How Single Changes Shift a Nanobody's Predicted Fit to Dihydroneopterin Aldolase

The target is dihydroneopterin aldolase from Bacteroidota, and the binder is a nanobody; residues are numbered sequentially along each chain, not by an antibody scheme.

Target sequence: MKKISLVLEGMRFFGHYGYYTEERMLLTELKMDLSLDFKIPDKELLNLEDSLNYETIYKLIQSEMKQPEALLENIAKRVLQTIKGFDSRIENCQLTIYKKVQLGGAIQNVALKFGD

Starting nanobody sequence: QVQLVESGGGLVQAGDSLRLSCAASGRTSSISLMAWFRQAPGKEREFVAAILRNGRVMYYADSVRGRFTISKDNAKNTVNLRMNSLKSEDTAIYYCAAEERPRTSGIFTAERYGYWGQGTQVTVSS

A model of the two together, with the target as the first chain:
């Protein structure tokens, strides 16, 4: 068995996210990076089914991101659970969610990292 | 017709870094996928990393995960492989490969790539 890392970088989603009610009344942008590992057979020729379809992974995330949500932690939990449930070969999922913040000074984004 | 030219190979010490570049020329607008493979003496050519046209979807072999980074410069039609924390087992000829057809599978299989460079030698001494 060989392991491959899949990285989806710079995904953007717009939806009704945020702890405060006024945030959920407007469209809020979240950016996401995903990293995961999956196993492939250790053989000379691989079937199409031996690879992991990144378009399907993106569409699963996109579907989860249509739901309004107050807590970024719940977004991450749902997304990670859905990805892990999609294919039993998936391991070591890490999701990073970036949210713009309006704190004075030099801070532009808060990044939350979630692992399985 | 697409031509691929690798550069940046050389002799380095274990723990060093190198940056390989692959310049693509010709009808590059048709390329959907670019990858690096490597072949060590006496071994089969093996997958290292791949990147899609959008520059945002990447695949890495486990042996290089966390040490190597593949990236694209679309303005220059160049794909780079930054290799950090090099080990003696990274010694190989590194090949740039490209494929025209959009693919979500078969990315790790050399036979699926239609264009190849001539290779650049990377040697890591301990």
């Amino acid at each position: 068995m060989k392991k491959i890392s899949l990285v989806l970088e710079g995904m953007r989603f717009f939806g009704h996210y945020g702890y405060y009610t006024e945030e959920r009344m407007l469209l809020t942008e979240l950016k996401m990076d995903l990293s995961l590992d999956f196993k492939i057979p250790d053989k000379e020729l691989l079937n199409l089914e031996d690879s992991l379809n990144y378009e399907t992974i993106y569409k699963l995330i996109q579907s989860e991101m249509k739901q309004p949500e107050a807590l970024l932690e719940n977004i991450a939990k749902r997304v990670l659970q859905t990805i892990k449930g999609f294919d039993s070969r998936i391991e070591n999922c890490q999701l990073t969610i970036y949210k713009k913040v309006q704190l004075g000074g030099a801070i532009q984004n808060v990044a939350l990292k979630f692992g399985d | 017709q697409v031509q691929l030219v690798e550069s940046g190979g050389g002799l380095v010490q274990a723990g060093d870094s190198l940056r390989l570049s692959c310049a693509a020329s010709g009808r590059t607008s048709s390329i959907s996928l670019m990858a690096w493979f490597r072949q060590a003496p006496g071994k089969e050519r093996e997958f290292v990393a791949a990147i899609l046209r959008n520059g945002r979807v990447m695949y890495y072999a486990d042996s290089v995960r966390g040490r190597f980074t593949i990236s694209k410069d679309n303005a220059k039609n160049t794909v780079n492989l930054r290799m950090n924390s090099l080990k003696s087992e990274d010694t190989a000829i590194y090949y740039c490969a490209a494929e025209e057809r959009p693919r979500t599978s078969g990315i790790f299989t050399a036979e699926r790539y239609g264009y190849w460079g001539q290779g650049t030698q990377v040697t890591v001494s301990s």

Every structure, contact and binding effect described here is computed; none has been measured.

The first design makes four mutations to the starting nanobody, which serves as the first template: V57E and Y59F in CDR2, and T109V and R112Y in CDR3. In the template, V57 packs against the target's L8 and Y54. Y59 lies against the target's I4, L6 and F38, and its side chain hydrogen-bonds to the backbone of the target's L52. T109 only grazes the target's L46, and R112 has no steady partner. The design ranks far lower than the template, and the model finds no placement it trusts. A likely contributor is V57E, which puts a charge where an apolar side chain met L8, but the four changes cannot be separated. The template stays as it was.

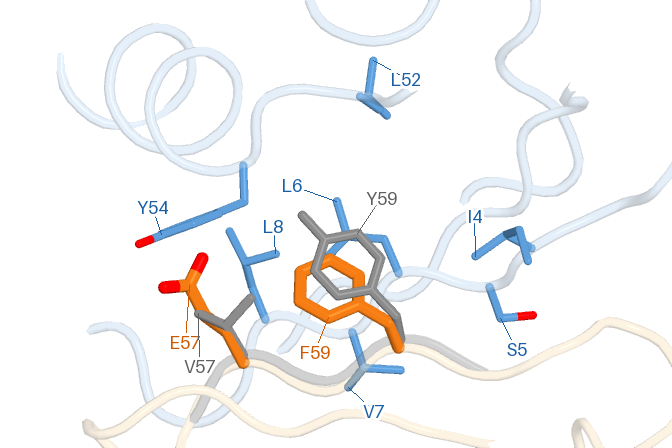
V57E and Y59F drawn on the template's pose, with the old side chains in gray, the new ones in orange and the target's I4, S5, L6, V7, L8, L52 and Y54 in blue. Each close-up shows one of several predicted models, with close polar atoms joined by dashes; the description keeps to bonds found in a majority of the models.

The second design carries one mutation, F108Y, in CDR3. The template's F108 reaches into a largely apolar part of the target, touching I4, F38, I40, L46 and S51. Tyrosine keeps the aromatic ring and adds a hydroxyl group. The predicted effect is strongly negative, and the complex is no longer placed with confidence. The added polar group probably sits poorly among so many apolar neighbours. F108 is kept.

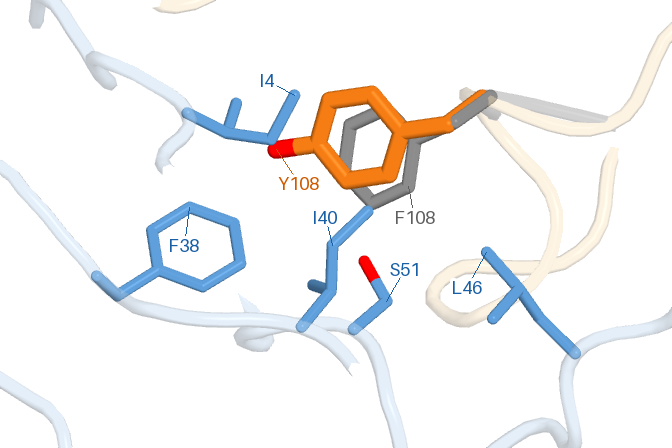
F108Y drawn on the template's pose, with the target's I4, F38, I40, L46 and S51.

Next come V57L in CDR2 and R103N, S105W and R112S in CDR3, made together. V57 has the contacts with the target's L8 and Y54 already described, and S105 packs on the target's L48. Neither R103 nor R112 holds a steady contact. This design comes out far behind in the prediction, again without a dependable pose. The great increase in size from serine to tryptophan may be hard to accommodate, though the leucine or either of the other changes could also be responsible. None of the four is carried forward.

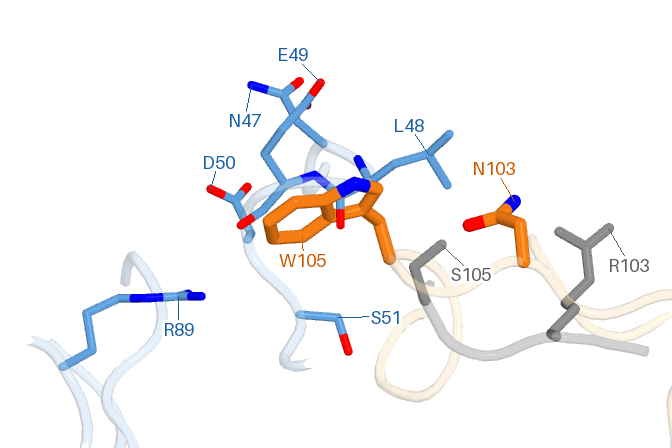
S105W and R103N drawn on the template's pose, with the target's N47, L48, E49, D50, S51 and R89.

The fourth design tests M58F alone. M58, in CDR2, pairs backbone to backbone with the target's V7, while its side chain packs on V7 and E9. Phenylalanine is also apolar, but it is bulkier and aromatic. Predicted binding is greatly reduced, and no reliable arrangement emerges. Since the apolar character is retained, the likelier problem is the size or shape of the ring. The template keeps M58.

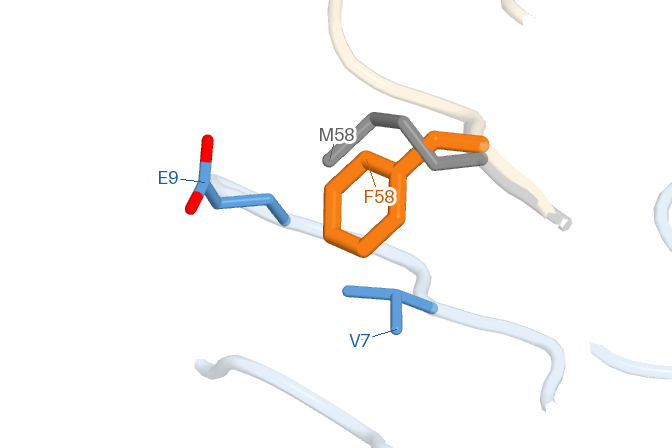
M58F drawn on the template's pose, with the target's V7 and E9.

V57A is then combined with T104P. V57 still packs on the target's L8 and Y54; T104, in CDR3, makes a hydrogen bond from its own backbone to the target's S51 and packs on Y54. The design ranks lower than the template, a plain loss, and its contacts cannot be read with confidence. Alanine is smaller than valine and offers less surface to L8 and Y54, which may be part of the reason, but the proline cannot be excluded. Both mutations are dropped.

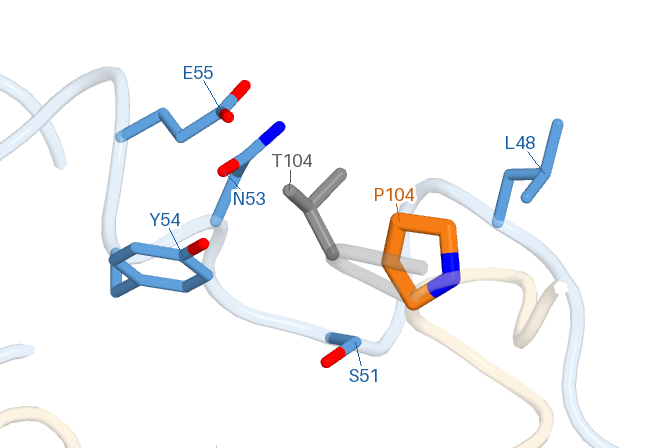
T104P, with the target's L48, S51, N53, Y54 and E55.

The sixth design returns to position 57 with a single mutation, V57T. Threonine is close to valine in size but carries a hydroxyl group, so this is mainly a test of polarity against the target's L8 and Y54. Predicted binding falls steeply, and the model offers no trustworthy pose. With size nearly matched, the added polarity is the probable cause. V57 remains in the template.

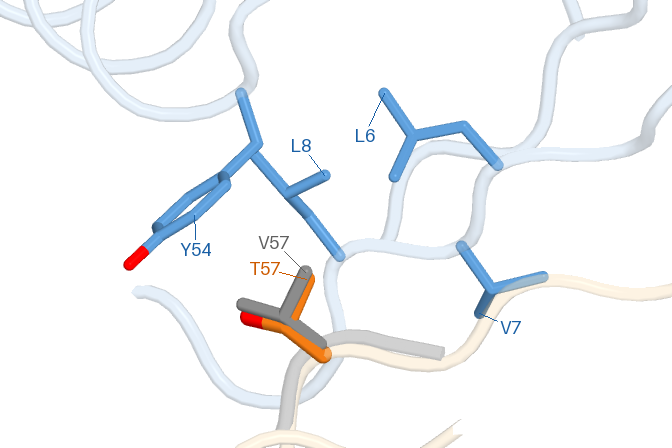
V57T drawn on the template's pose, with the target's L6, V7, L8 and Y54.

F108W, the seventh design, replaces phenylalanine with the largest aromatic side chain. The residue it replaces touches the target's I4, F38, I40, L46 and S51. The result comes out behind in the prediction, though not by as much as F108Y did, and the new contacts are too uncertain to describe. Tryptophan's extra bulk may not fit comfortably here. The template is unchanged.

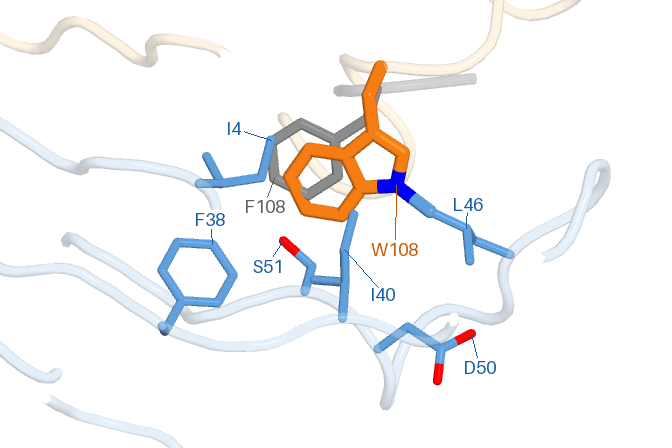
F108W, with the target's I4, F38, I40, L46, D50 and S51.

The eighth design pairs S32E in CDR1 with T104G in CDR3. S32 has no steady contact with the target. T104 has its backbone hydrogen bond to the target's S51 and its packing on Y54, and glycine removes the side chain altogether. The design ranks higher than the template. E32 still has no steady partner, and G104 does no more than brush the target's L48, so the listed contacts do not explain the gain, nor do they show which mutation brings it. Both E32 and G104 enter the template.

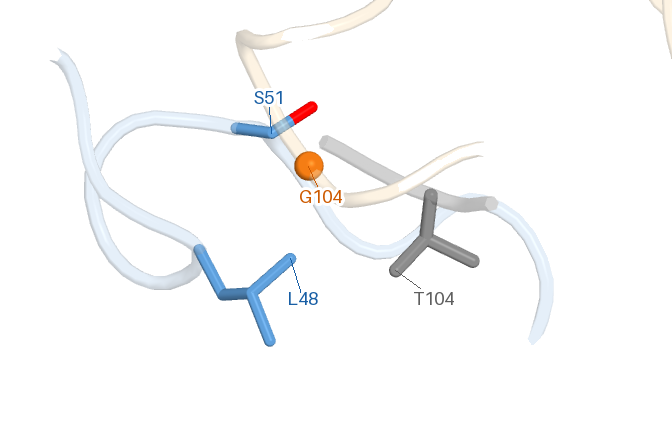
T104G, with the old side chain laid onto the new pose and the target's L48 and S51.

On this new template, S105G and F108W are made together in CDR3. S105 now packs on the target's L46, and F108 on I4, F38 and I40. The predicted effect is negative. This time the pose is readable: G105 makes a hydrogen bond from its backbone to the target's S51, and W108 touches I4, F38, I40, L46 and S51. More contacts have not meant a better rank. One possible cost is that the binder's D62 now lies near the target's D37, two like charges, though this may not be the whole story. Neither mutation is kept.

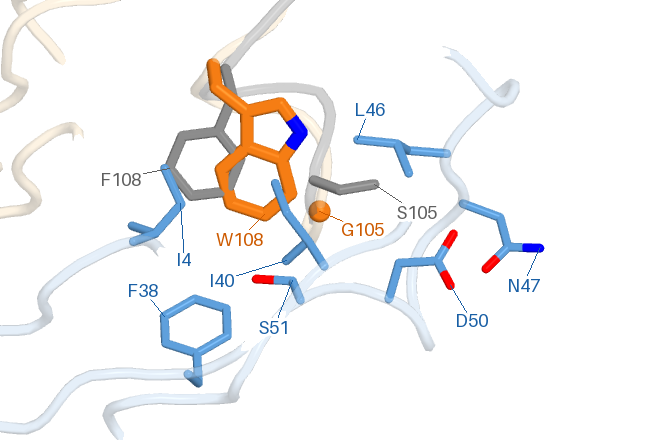
F108W and S105G, with the target's I4, F38, I40, L46, N47, D50 and S51.

The tenth design joins Y59K in CDR2 to the same F108W. Y59 packs on the target's I4, L6 and F38, while F108 meets I4, F38 and I40. The combination ranks far lower, and its placement is unreliable. F108W alone gave a smaller loss on the earlier template, so Y59K may well add to the harm: lysine brings a positive charge to apolar neighbours. That comparison crosses two templates, so it is suggestive only. Y59 and F108 both stay.

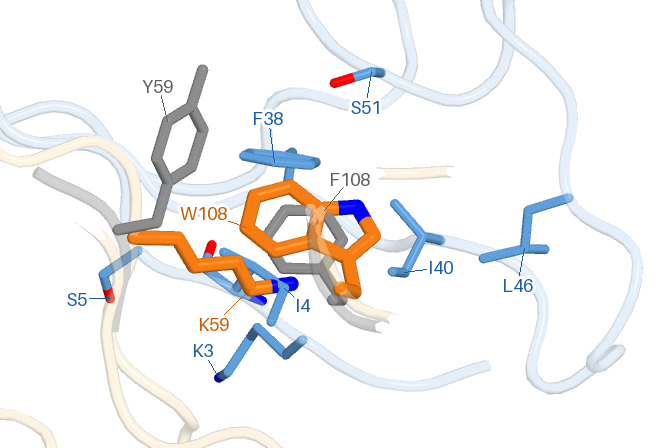
F108W and Y59K drawn on the template's pose, with the target's K3, I4, S5, F38, I40, L46 and S51.

T109I is tried by itself. T109, in CDR3, is at the margin of the interface, just reaching the target's E44. Isoleucine is larger and wholly apolar. Predicted binding is essentially unchanged. I109 does pack on the target's L46, a sensible match of apolar side chains, yet that contact alone seems to bring no net benefit here. The template keeps T109.

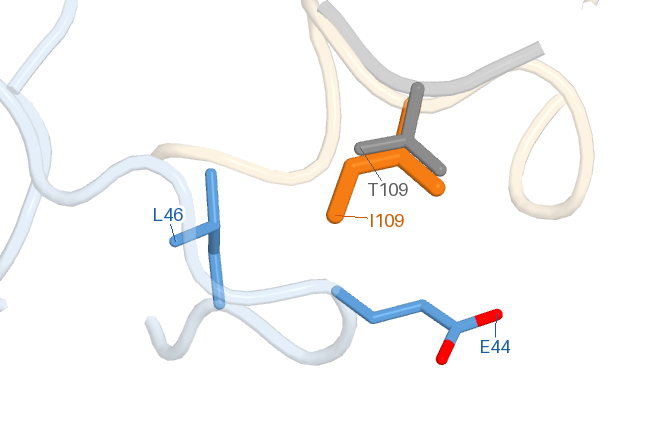
T109I, with the target's E44 and L46.

The following design makes four mutations: G55D and Y59R in CDR2, and R103T and G104T in CDR3, the last restoring the starting residue. Y59 packs on the target's I4, L6 and F38; G104 lightly touches L48; G55 and R103 have no steady contact. The design falls far behind the template in the prediction, with no pose to rely on. Arginine's charge among the apolar partners of Y59 is a reasonable suspect, but the other three mutations remain possible causes. All four are set aside.

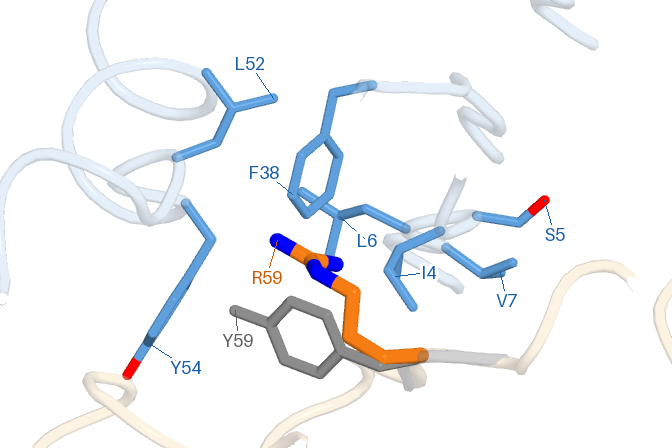
Y59R drawn on the template's pose, with the target's I4, S5, L6, V7, F38, L52 and Y54.

Another set of four follows: R56L and Y59D in CDR2, with R103L and G104S in CDR3. R56 pairs backbone to backbone with the target's E9, and Y59 keeps its packing on I4, L6 and F38. G104 has only its slight contact with L48, and R103 has none that is steady. Predicted binding is much reduced, and the interface cannot be modelled with confidence. Aspartate is small and charged, a poor substitute for tyrosine beside apolar residues, although the data do not isolate its effect. The template carries on unaltered.

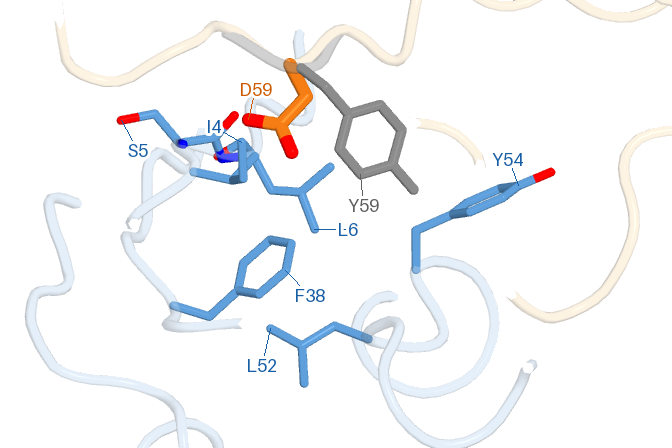
Y59D drawn on the template's pose, with the target's I4, S5, L6, F38, L52 and Y54.

R56I looks at position 56 alone. The template's R56 has its backbone pairing with the target's E9, and its side chain is positively charged. The mutation ranks lower. I56 retains the backbone pairing and also packs on E9, so the contacts themselves do not account for the loss. A plausible reason is charge: isoleucine gives up a positive group near the target's negative E9. R56 is retained.

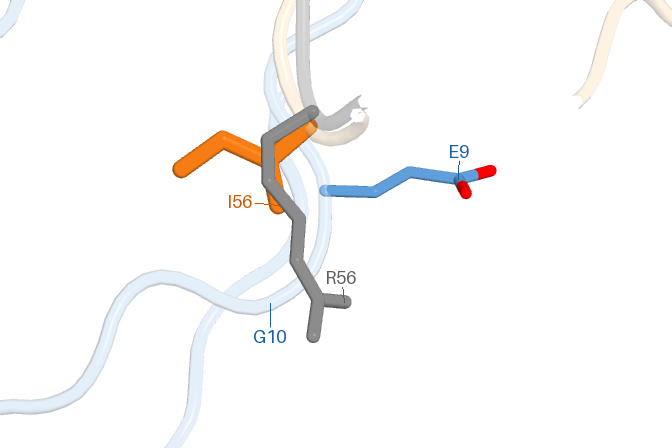
R56I, with the target's E9 and G10.

Position 108 is next changed to leucine, F108L, with nothing else altered. F108 packs on the target's I4, F38 and I40; leucine is apolar too, but smaller and not aromatic. This design comes out ahead in the prediction. L108 meets I4, I40, L46 and S51, giving up the contact with F38. Elsewhere, the side chain of the binder's Y59 hydrogen-bonds to the backbone of the target's L52 and Y54, and the binder's R112 packs on the target's L48. A smaller apolar side chain may simply fit better here. L108 joins the template.

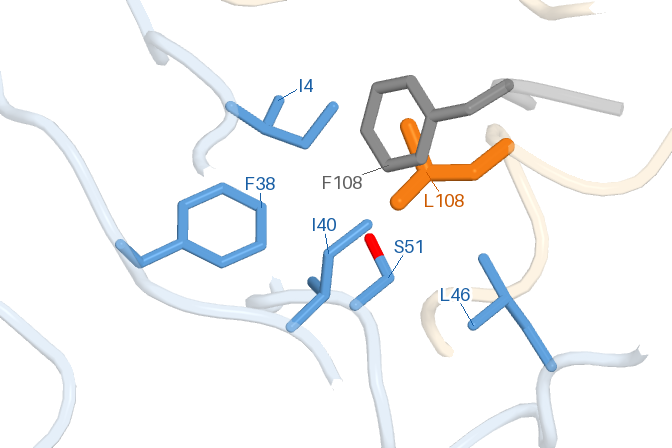
F108L, with the target's I4, F38, I40, L46 and S51.

The sixteenth design combines L52I in CDR2 with S105D, T109I and R112I in CDR3. The binder's L52 packs on the target's Y54, S105 on S51, and R112 on L48, while T109 just meets L46. Predicted binding is improved. I52 keeps its contact with Y54, and I112 keeps its contact with L48. I109 now packs on the target's L46, N47 and L48, whereas D105 makes only light contact with L48, S51 and N53. The added apolar contact at 109 may help, but the gain belongs to the set. All four mutations are carried forward.

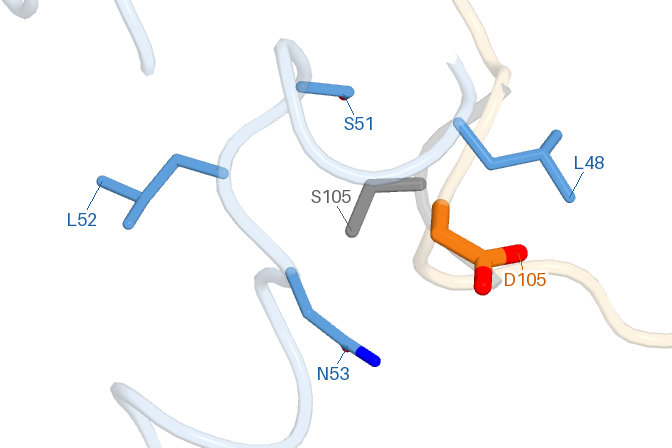
S105D, with the target's L48, S51, L52 and N53.

D105S then reverses one of those four, leaving the other three in place. D105 has only light contacts with the target's L48, S51 and N53. The design ranks lower than the template. Yet S105 appears better connected: its backbone hydrogen-bonds to S51, its side chain hydrogen-bonds to the backbone of N53, and it packs on S51. The binder's I112, however, no longer packs on the target's L48, and that lost apolar contact may be part of the cost. The aspartate stays.

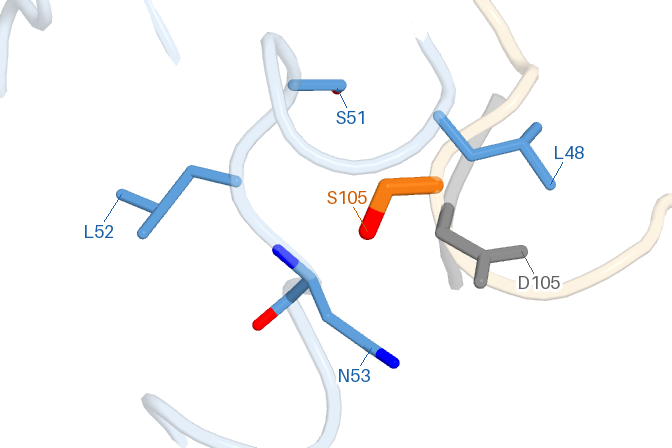
D105S, with the target's L48, S51, L52 and N53.

The eighteenth design repeats D105S and adds M58L in CDR2. M58 still pairs through its backbone with the target's V7 and packs on V7 and E9, and D105 has the light contacts just described. The predicted effect is strongly negative, and confidence in the pose is lost. D105S alone cost less, so M58L probably adds to the damage. Leucine is apolar like methionine but differs in shape, which may matter in this tight row of contacts. The template keeps M58 and D105.

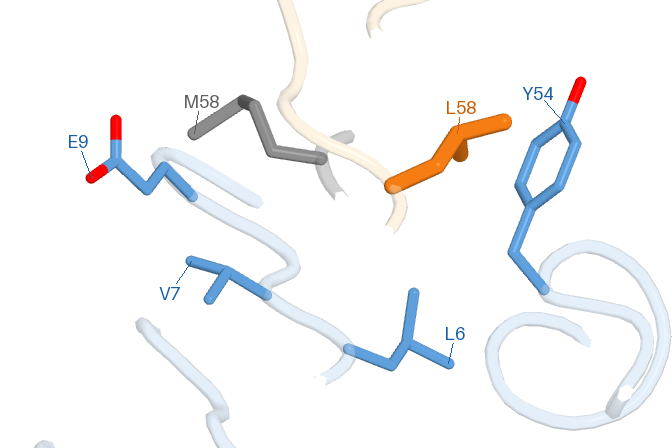
M58L drawn on the template's pose, with the target's L6, V7, E9 and Y54.

That was the last design. The best overall is the sixteenth, which differs from the starting nanobody by S32E, L52I, T104G, S105D, F108L, T109I and R112I. It ranks far higher than the start, and its pose is predicted with confidence.

Best nanobody sequence: QVQLVESGGGLVQAGDSLRLSCAASGRTSSIELMAWFRQAPGKEREFVAAIIRNGRVMYYADSVRGRFTISKDNAKNTVNLRMNSLKSEDTAIYYCAAEERPRGDGILIAEIYGYWGQGTQVTVSS

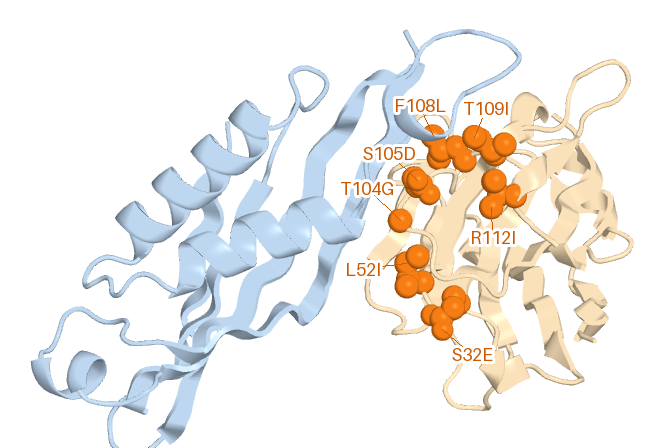
The whole final complex, with the target in pale blue, the binder in pale orange and the side chains that differ from the start as orange spheres.

What the predictions favor is a binder that lines up with the target's strand from K3 to E9 and covers the apolar residues beside it. In the final model, the binder's R56, M58, Y60 and D62 pair backbone to backbone with the target's E9, V7, S5 and K3, and R65 forms a salt bridge with D37. Of these five, only R56 and M58 were varied.

Three CDR2 positions look demanding. At 57, the predictions favor valine: threonine alone costs a great deal, while glutamate, leucine and alanine failed to help only in mixed designs. At 58, they favor methionine over phenylalanine, and probably over leucine. At 59, tyrosine is the safest choice, since it combines apolar packing with hydrogen bonds to the target's backbone; its replacements, phenylalanine, lysine, arginine and aspartate, were never tested alone. At 56, arginine is preferred to isoleucine, in keeping with the negative charge of the target's E9.

In CDR3, position 108 wants an apolar side chain of moderate size: leucine ranks above phenylalanine, while tyrosine and tryptophan fall below it. Aspartate at 105 is favored over serine in the final setting, for reasons the contacts leave unclear. Isoleucines at 109 and 112 suit the apolar surface around the target's L46 and L48, but they arrived as part of a set, and isoleucine at 109 made no difference alone on an earlier template. The value of E32 and G104 is likewise known only for the pair.

The things to avoid are polar or charged groups facing the target's apolar residues, and extra bulk where the fit is already close. A longer list of contacts is not a reliable guide either, as both tryptophan at 108 and serine at 105 show.